The starting design is a helical minibinder of 93 residues that lays its third helix across the surface of UDP-glucuronate decarboxylase, with its fourth helix supporting one edge. All structures and changes in binding described here are predicted by computation, and none has been measured.

Target sequence: MVRTTNVLSLPAERPLSILVVGAAGFVGSHLVDRLLDDGHRVIAVDNLITGRRENIAHLQGHARFRFIEHDIIQPLALDEGLDWVMHLASPASPPKYQHWPIETLEVNSFGTHHLLDLAREKHAKFFLASTSEVYGDPLQHPQKEEHWGNCNPNGPRSMYDEGKRYAEAAAMAYHRHYGLPVRIIRIFNTYGPRMDPHDGRIVTNFIRQALAGEPLSVFGDGAQTRSLQYVSDLVEGIVRYMKVDHPGPVNLGNPVERTVKEIAEMILRLTGSASPLSFHPLPENDPKRRRPDISLAQELLDWTPTVSAEEGLARTIEAARHDQGLLQGARRSRRSAGGQSGAAAV

Starting binder sequence: GDDDDDDSDEFFKKFKEGFKEVLEIAEKGGDPDSFYDLLEQVREALPYFDEEQRYYVQGQLSKLYRKFKENADEEELEKLEKEYQKVKKEILS

A model of the two together, with the target as the first chain:
């Protein structure tokens, strides 16, 4: 048999039918954008507790996009065939999952089981967005996927940590018992446009404070480090992982460490803000250090983070300025119309 | 930074420009010779890259490699993989 290689006829990626649960969240909405840009059909599901409709508003009327408002703690019945069931649903920041603790447990337990069952029914592959929080307060640094973690099962973050640890166990059990194809990622600190400006993370807080001319609230002396990845790097890692037959888990993060003080100073420089730093006591149970080992992602996915902190923060600041302009316009329109306002920015 | 950082930044900026130029060639289905040249230049410059720059370079090389693979015949694919993996190993070491 003669094998012909034709550069001009290399097979285009086959269009897939993909269910994305948590699609109106920060990460989920960027993933949906990418999957649609790649030519796939996306059924997007969100219960809009922490997901925000504005994150997907630009997709209204898109021929390959359909949105279902649904809480996945109840089963989802779909007539369509599916190639993928992607579970990204959960409150994911400490203020959110501590405000919604029961819902966080339920979406990661009942929701995970319903989506695993749906994936089996549809003969689809299952994807789980797990978290670096499964490492807890780790005893090893950097964190490798083989580490078992060090989690307080009764601590203030237990609903998220144990919920995600349970979801990983459930996905792996379905994989081992039924042969269900699964993919599990552990997302490390991620930032970018569409983060809730009030989600309590340092990037969103510092940007909001810098743009408002307020002091940047640094907890502790700012010497603690963060490893921050820009959201487009995460989405690239996810899409590459969908093409690899490995059940995971796989760390996706940026291992470059920066002190919180360095991050604050970069944001001040990039915004041009004259805001001072304001130092406060460090919260209880705040991990001092979390850094991914990304060797598995490098080997399996040929992936590294490519967006520098300077470039990623600049893009995030630009998006925040644009959102401020929209919020100012909406407040002006609401005052003229006499409507109520739930403005996020002051 | 210092004034010394300005020279390092200008050096790295030329690599960023090089990645963009080679990507344009890849997107047009062009010959990978420019990619092989870029791989050699990266190898020679590795001692001067910091950790963040190494990750950036590896990511850009991966993007280029994947793009050239889309248009490669069987013989070209073998060479692409060999030359790419050689430099990737050095970057990640």
């Amino acid at each position: 048999m003669v094998r012909t290689t034709n550069v001009l006829s290399l097979p285009a990626e086959r269009p897939l039918s993909i269910l994305v649960v948590g699609a109106a969240g920060f990460v989920g909405s960027h993933l949906v954008d990418r999957l649609l840009d790649d030519g796939h059909r996306v059924i997007a599901v969100d219960n809009l507790i922490t997901g925000r409709r504005e994150n997907i508003a630009h997709l209204q009327g898109h021929a390959r996009f359909r949105f279902i408002e649904h809480d996945i703690i109840q089963p989802l019945a779909l007539d369509e065939g599916l190639d993928w069931v992607m579970h990204l649903a959960s409150p994911a920041s400490p203020p959110k999952y501590q405000h919604w603790p029961i819902e966080t447990l339920e979406v990661n337990s009942f929701g995970t089981h319903h989506l695993l069952d749906l994936a089996r029914e549809k003969h689809a592959k299952f994807f789980l967005a797990s978290t670096s929080e499964v490492y807890g307060d780790p005893l090893q640094h950097p964190q490798k996927e083989e580490h078992w973690g060090n989690c307080n099962p009764n601590g203030p973050r237990s609903m998220y940590d144990e919920g995600k640890r349970y979801a990983e166990a459930a996905a792996m059990a379905y994989h081992r018992h039924y042969g269900l194809p699964v993919r599990i990622i552990r997302i490390f600190n991620t930032y970018g446009p569409r983060m809730d400006p009030h989600d309590g993370r340092i990037v969103t807080n510092f940007i909001r404070q810098a743009l408002a001319g307020e002091p940047l609230s640094v907890f502790g002396d700012g010497a603690q480090t963060r490893s921050l990845q820009y959201v487009s790097d995460l989405v690239e890692g996810i899409v590459r992982y969908m093409k690899v037959d490995h059940p995971g888990p796989v760390n996706l993060g940026n291992p470059v460490e920066r002190t919180v003080k360095e991050i604050a100073e970069m944001i001040l420089r990039l915004t041009g803000s004259a805001s001072p730093l304001s130092f406060h006591p460090l919260p209880e149970n705040d991990p001092k250090r979390r850094r991914p080992d990304i060797s598995l992602a490098q080997e399996l996915l040929d992936w590294t983070p490519t967006v520098s902190a300077e470039e990623g923060l600049a893009r995030t600041i630009e998006a925040a300025r644009h959102d401020q302009g929209l919020l100012q316009g909406a407040r002006r329109s609401r005052r003229s119309a006499g409507g109520q306002s739930g403005a996020a920015a002051v | 930074g210092d004034d010394d950082d300005d020279d390092s930044d200008e050096f790295f900026k030329k690599f960023k420009e090089g990645f963009k130029e080679v990507l344009e060639i890849a997107e047009k289905g062009g010959d990978p010779d420019s990619f092989y040249d870029l791989l050699e230049q990266v190898r020679e410059a590795l001692p001067y890259f910091d950790e963040e720059q190494r990750y950036y370079v590896q990511g850009q090389l991966s993007k280029l490699y994947r793009k050239f693979k889309e248009n490669a015949d069987e013989e070209e694919l073998e060479k692409l993989e060999k030359e790419y993996q050689k430099v990737k190993k050095e970057i990640l070491s």

On binder helix 3, Glu51 and Glu52 form salt bridges with target Arg291 and Arg258, respectively. Binder Tyr55 rests against target Pro255, Val256, Ile294 and Thr304, while Ser62 hydrogen-bonds to target Arg240 and Asp302. From helix 4, Tyr84 and Lys88 also engage that aspartate.

Every mutation is in the binder, and each mutant is compared with the baseline, the best design up to that point.

## Mutant 1: positions 59, 73, 74 and 92

Gly59Asp replaces a helix 3 glycine whose backbone hydrogen-bonds to target Thr304, and Leu92Met alters a helix 4 contact with target Gln298. Asp73Thr and Glu74Tyr change residues with no stable target partner.

Predicted affinity decreases sharply, and no binding mode can be assigned reliably. An aspartate may not fit where glycine lies so close to the target, though any of the four mutations could contribute.

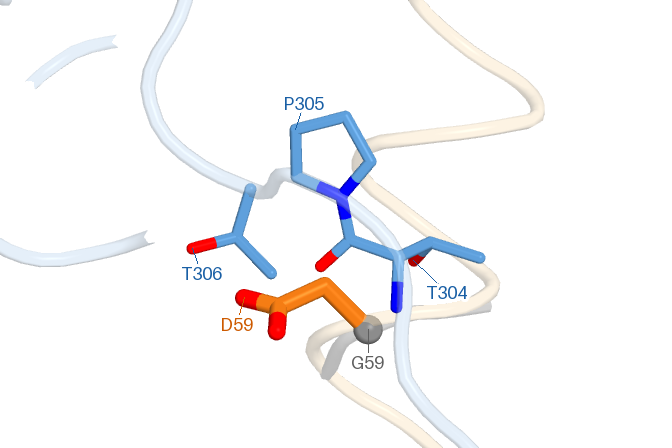
Gly59Asp overlaid on the baseline pose near target Thr304, Pro305 and Thr306, with old side chains gray, new ones orange and target residues blue. In every panel, a dashed line is a polar contact in that particular model; a bond that most other predictions lack is treated as absent in the text.

## Mutant 2: positions 63 and 68

Lys63Asp and Phe68Ile both lie on helix 3, where neither original residue touches the target consistently.

Predicted affinity increases, and this mutant becomes the baseline. Asp63 forms a salt bridge with target Arg240, although it also sits near the like-charged target Glu236. Ile68 makes no lasting contact. Elsewhere, binder Tyr55 gains target Pro305, Gly59 loses its hydrogen bond, and Arg66 eases away from target Arg240 and Lys243. Placing an acid beside Arg240 plausibly explains the gain, but the two mutations are not tested separately.

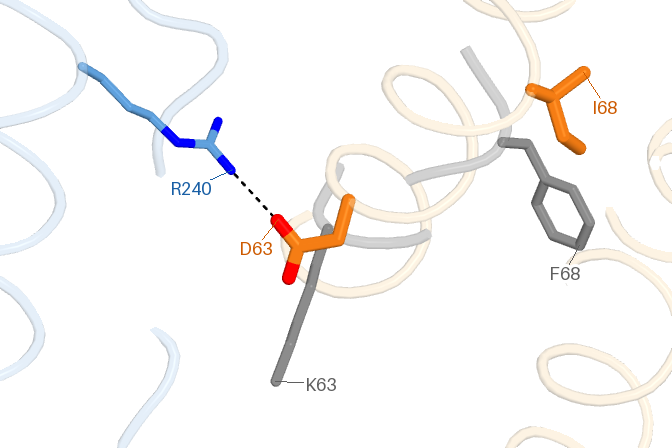
Lys63Asp and Phe68Ile, shown with target Arg240.

## Mutant 3: positions 12 and 70

Phe12Asp on helix 1 is paired with Glu70Ala on helix 3. Neither original side chain has a regular partner on the target.

The result is a large decrease in predicted affinity, with the binder's placement uncertain. Lost contacts do not explain it. Phenylalanine often helps hold a helical bundle together, so a charge in its place may disturb the binder's own fold.

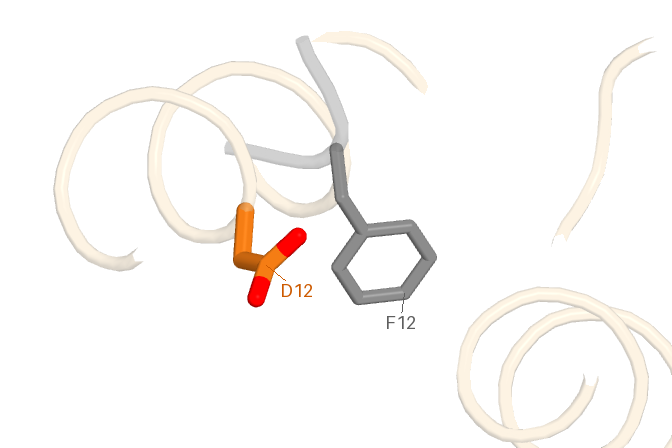
Phe12Asp overlaid on the baseline pose, with no target residue near enough to draw.

## Mutant 4: positions 51, 55, 84 and 92

Glu51Arg changes a residue lying against target Val256. Tyr55Trp enlarges the ring that covers target Pro255, Val256, Thr304 and Pro305. Tyr84His alters a hydrogen-bond partner of target Asp302, and Leu92Met again changes the contact with target Gln298.

Predicted affinity falls steeply, leaving no trustworthy pose. Arginine could be repelled by target Arg291, tryptophan could crowd the tyrosine's site, and histidine may not reach Asp302. These possibilities cannot be separated.

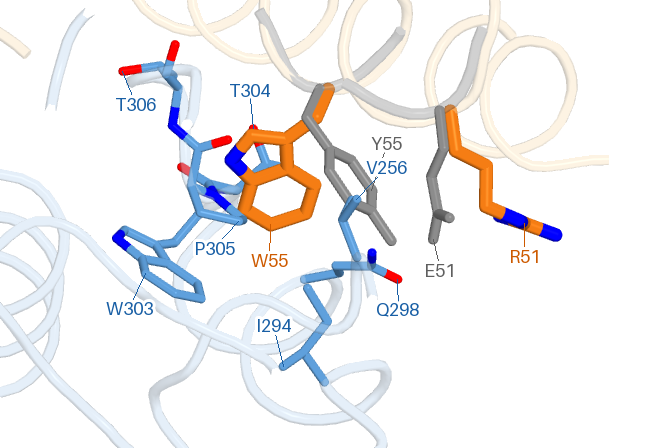
Tyr55Trp and Glu51Arg overlaid on the baseline pose, near target residues including Val256, Ile294, Thr304 and Pro305.

## Mutant 5: positions 6 and 12

Asp6Glu accompanies Phe12Asp, both at helix 1 positions without persistent target contacts.

Predicted affinity again decreases greatly, and the complex is poorly defined. Asp6Glu is a conservative exchange, and this mutant shares Phe12Asp with mutant 3, which strengthens the suspicion that the fold needs the phenylalanine.

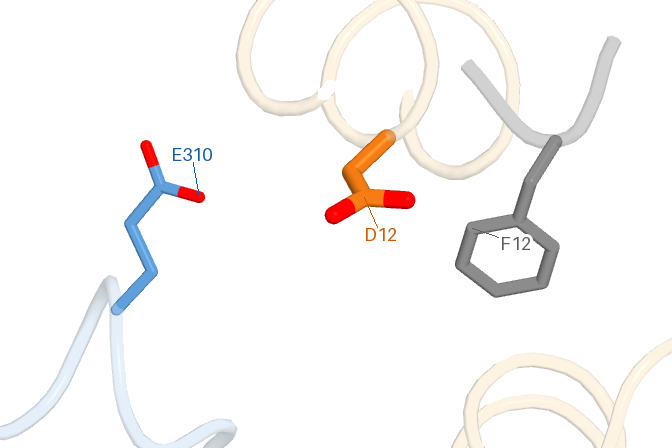
Phe12Asp overlaid on the baseline pose, with target Glu310.

## Mutant 6: positions 62 and 66

Ser62Gly removes the hydroxyl from a residue that hydrogen-bonds to target Arg240 and Asp302. Arg66Tyr replaces a side chain that forms a salt bridge with target Glu236 while lying near target Arg240.

A large decrease in predicted affinity follows, with no dependable pose. Glycine cannot make serine's side-chain bonds and tends to loosen a helix, while tyrosine offers Glu236 no positive charge. Either loss could matter.

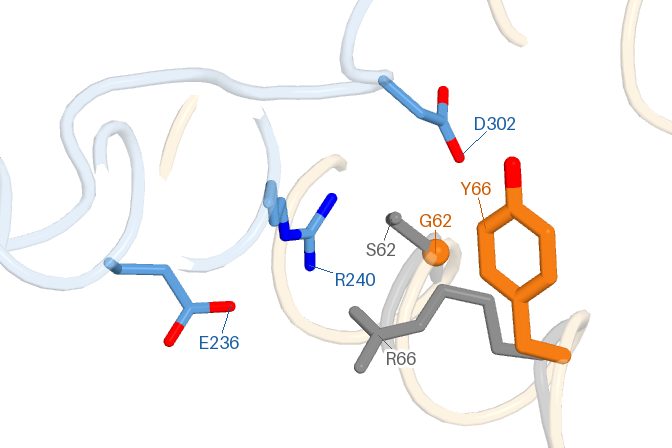
Arg66Tyr and Ser62Gly overlaid on the baseline pose beside target Glu236, Arg240 and Asp302.

## Mutant 7: positions 55, 56, 59 and 66

Four mutations fall on helix 3. Tyr55Ile removes the ring from the patch around target Pro255, and Arg66His changes the partner of target Glu236. Tyr56Glu alters a residue that grazes target Thr306, while Gly59Tyr adds bulk where glycine skims target Thr304 and Thr306.

Predicted affinity drops heavily, and the docking becomes unreliable. Reduced packing at 55, crowding at 59 and a lost salt bridge at 66 are all plausible causes.

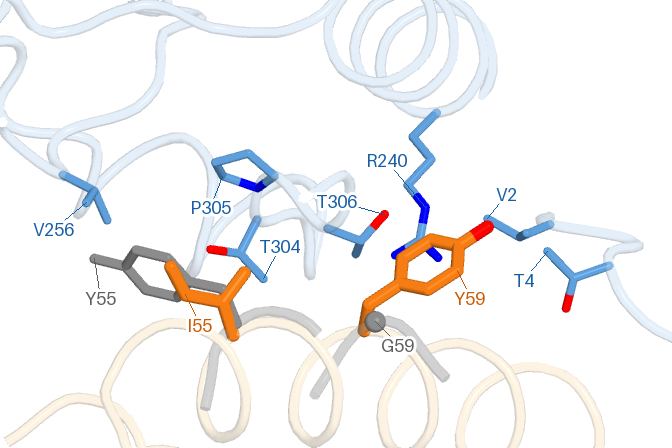
Tyr55Ile and Gly59Tyr, with target residues including Val256, Thr304, Pro305 and Thr306.

## Mutant 8: positions 52 and 63

Glu52His replaces an acid that pairs with target Arg258, rests against Ser308 and hydrogen-bonds to the backbone of Ala309. Asp63Trp replaces the acid paired with target Arg240.

Here predicted affinity decreases substantially, and no pose is convincing. Both target arginines lose a negatively charged partner, a likely reason, though the share of each is unknown.

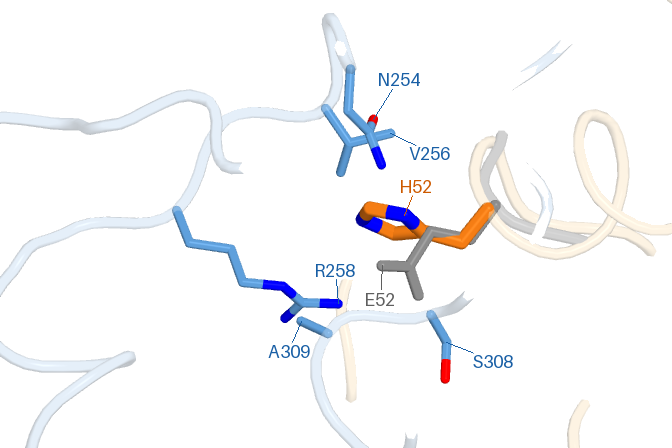
Glu52His overlaid on the baseline pose, near target residues including Arg258, Ser308 and Ala309.

## Mutant 9: positions 48 and 70

Tyr48Lys on helix 2 is combined with Glu70Ala on helix 3. Neither original residue holds a consistent target contact.

This pair increases predicted affinity and is carried forward. Ala70 nestles against target Pro11, while Lys48 has no stable partner. Binder Glu27 gains a backbone-to-backbone hydrogen bond with target Leu8, and binder Arg66 now touches target Leu10, though it also nears the like-charged Lys243.

A small, nonpolar alanine may let the target's N-terminal segment settle against the binder, although Lys48 could also contribute. Since Glu70Ala is tolerated here, Phe12Asp looks the likelier cause of the loss in mutant 3.

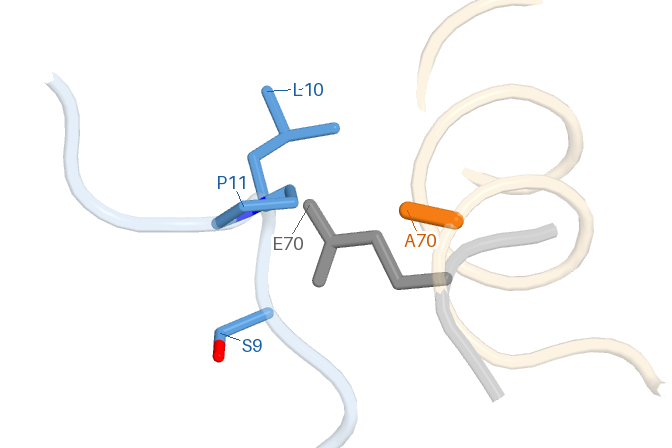
Glu70Ala beside target Ser9, Leu10 and Pro11.

## Mutant 10: positions 9, 20, 24 and 26

Asp9Leu, Lys20Glu, Glu24Asp and Ala26Val all lie on helix 1. Of the original residues, only Ala26 reaches the target, brushing its Leu8.

Predicted affinity increases, and all four join the baseline. Val26 still only brushes Leu8, and the others gain no lasting contacts, so the interface does not explain the improvement. An effect on the binder's own structure is possible.

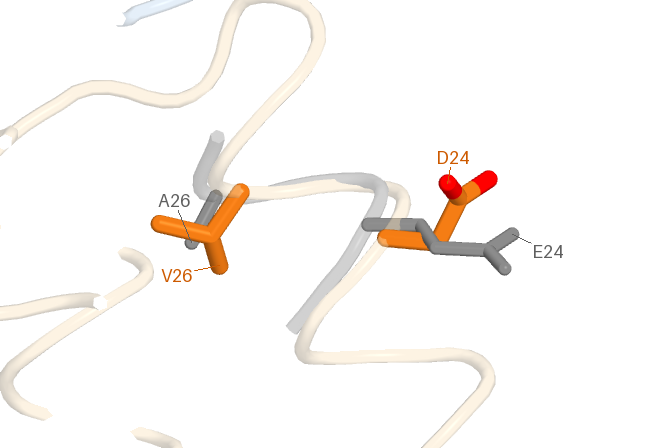
Ala26Val and Glu24Asp, with no target residue close enough to show.

## Mutant 11: positions 52 and 92

Glu52Leu removes the acid that engages target Arg258, Ser308 and Ala309. Leu92Lys puts a charge on the residue lying against target Gln298.

The mutant shows a steep decrease in predicted affinity and cannot be placed with confidence. Leucine, like histidine earlier, lacks the carboxylate suited to Arg258 and the Ala309 backbone. However, every mutant altering Leu92 has also fared badly, so Glu52Leu cannot take all the blame.

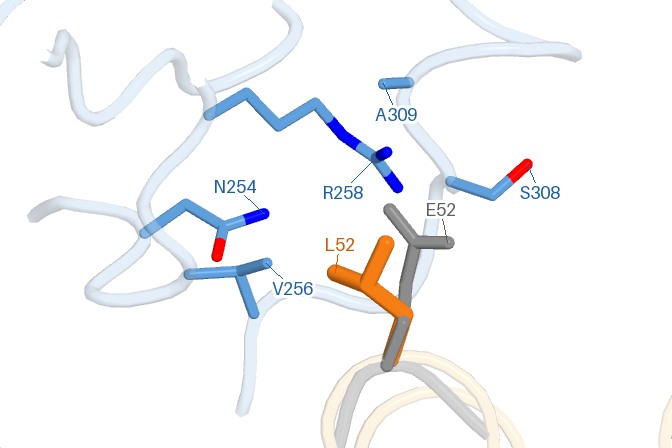
Glu52Leu overlaid on the baseline pose, with target residues including Arg258, Ser308 and Ala309.

## Mutant 12: positions 29 and 71

Gly29Gln changes a loop glycine that shares a backbone hydrogen bond with target Asn6. Asn71Asp changes a helix 3 residue that touches target Leu8 and hydrogen-bonds to the backbone of Ser9.

Predicted affinity decreases greatly. The binder shifts, and neither new residue keeps a stable contact. Binder Glu27 loses its bond to target Leu8, and Arg66 no longer rests against target Leu10 or Arg240. The loop may need glycine's backbone freedom, and aspartate cannot donate a side-chain hydrogen bond as asparagine can.

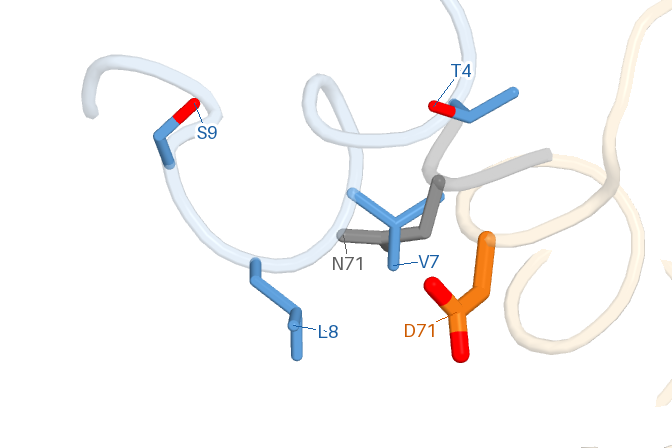
Asn71Asp near target Thr4, Val7, Leu8 and Ser9.

## Mutant 13: positions 33 and 59

Asp33Glu lengthens a helix 2 residue with no regular target partner. Gly59Phe places a ring where glycine lightly touches target Thr304 and Thr306.

Predicted affinity is much lower, and the pose is unresolved. Aspartate, tyrosine and phenylalanine at 59 have now each accompanied a large loss. Too little room is a reasonable inference, although none was introduced alone.

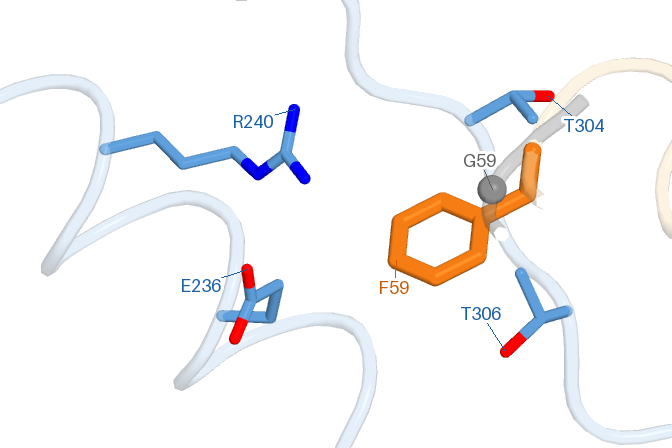
Gly59Phe among target Glu236, Arg240, Thr304 and Thr306.

## Mutant 14: positions 29 and 66

Gly29Asn alters the loop residue bonded to target Asn6. Arg66Lys keeps the charge of a residue that pairs with target Glu236 and lies against Leu10 and Arg240, near Lys243.

Predicted affinity decreases, though less severely than in mutant 13. The pose shifts, Asn29 has no stable contact, and Lys66 retains only an unfavorable proximity to target Arg240. Binder Glu27 loses target Leu8, and Lys67 loses target Ser9 and Leu10. Both replacements of Gly29 coincide with a looser hold on this segment, suggesting that the loop's shape matters. Lysine may also lack the reach and broad, flat tip that serve arginine here.

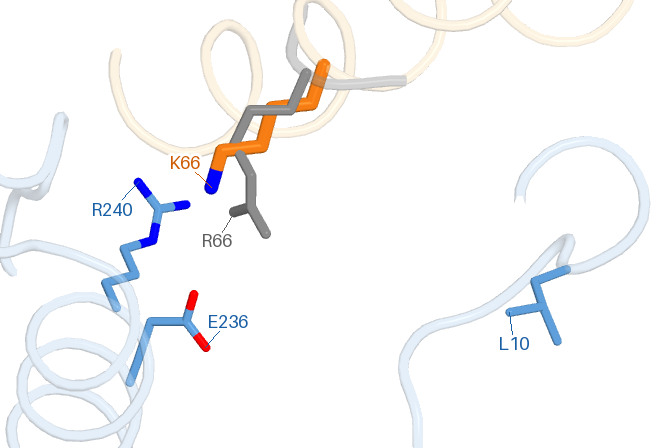
Arg66Lys with target Leu10, Glu236 and Arg240.

## What the target wants

The best design is mutant 10, which carries Asp9Leu, Lys20Glu, Glu24Asp, Ala26Val, Tyr48Lys, Lys63Asp, Phe68Ile and Glu70Ala. Its predicted affinity is far higher than that of the starting design, and its interface is modelled with confidence.

Final binder sequence: GDDDDDDSLEFFKKFKEGFEEVLDIVEKGGDPDSFYDLLEQVREALPKFDEEQRYYVQGQLSDLYRKIKANADEEELEKLEKEYQKVKKEILS

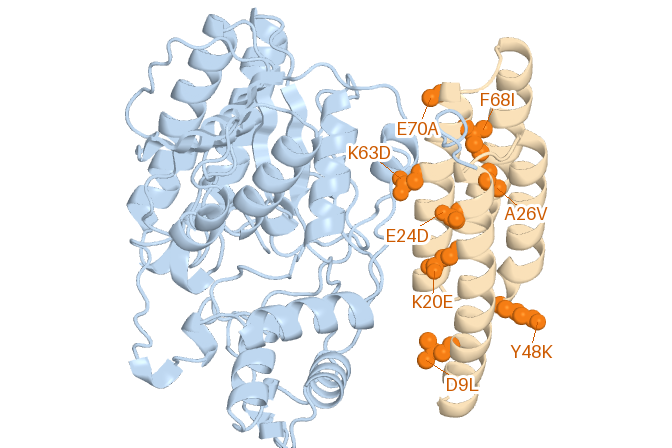
The final complex, with the target pale blue, the binder pale orange and side chains that differ from the start as orange spheres.

Because mutations always came in groups, the preferences at individual positions are inferences. The predictions favor a helix 3 that matches the target's charges: acids at binder 51, 52 and 63 for target Arg291, Arg258 and Arg240, and arginine at 66 for target Glu236. Between them, they favor tyrosine at 55 over target Pro255, Val256, Thr304 and Pro305, glycine at 59, and a small hydrogen-bonding serine at 62. On helix 4, Tyr84 and Lys88 supply polar partners for target Asp302, and Leu92 covers target Gln298.

The predictions also favor a snug surface for the target's N-terminal segment. Binder Glu27 and Gly29 provide backbone hydrogen bonds, Lys67, Ile68 and Asn71 surround target Leu8, and a small Ala70 accommodates target Pro11.

They argue against adding a side chain at binder 29 or 59, removing the acids at 52 and 63, replacing Tyr55, Arg66 or Asn71, and putting a charge in place of Phe12, even though it makes no steady contact with the target.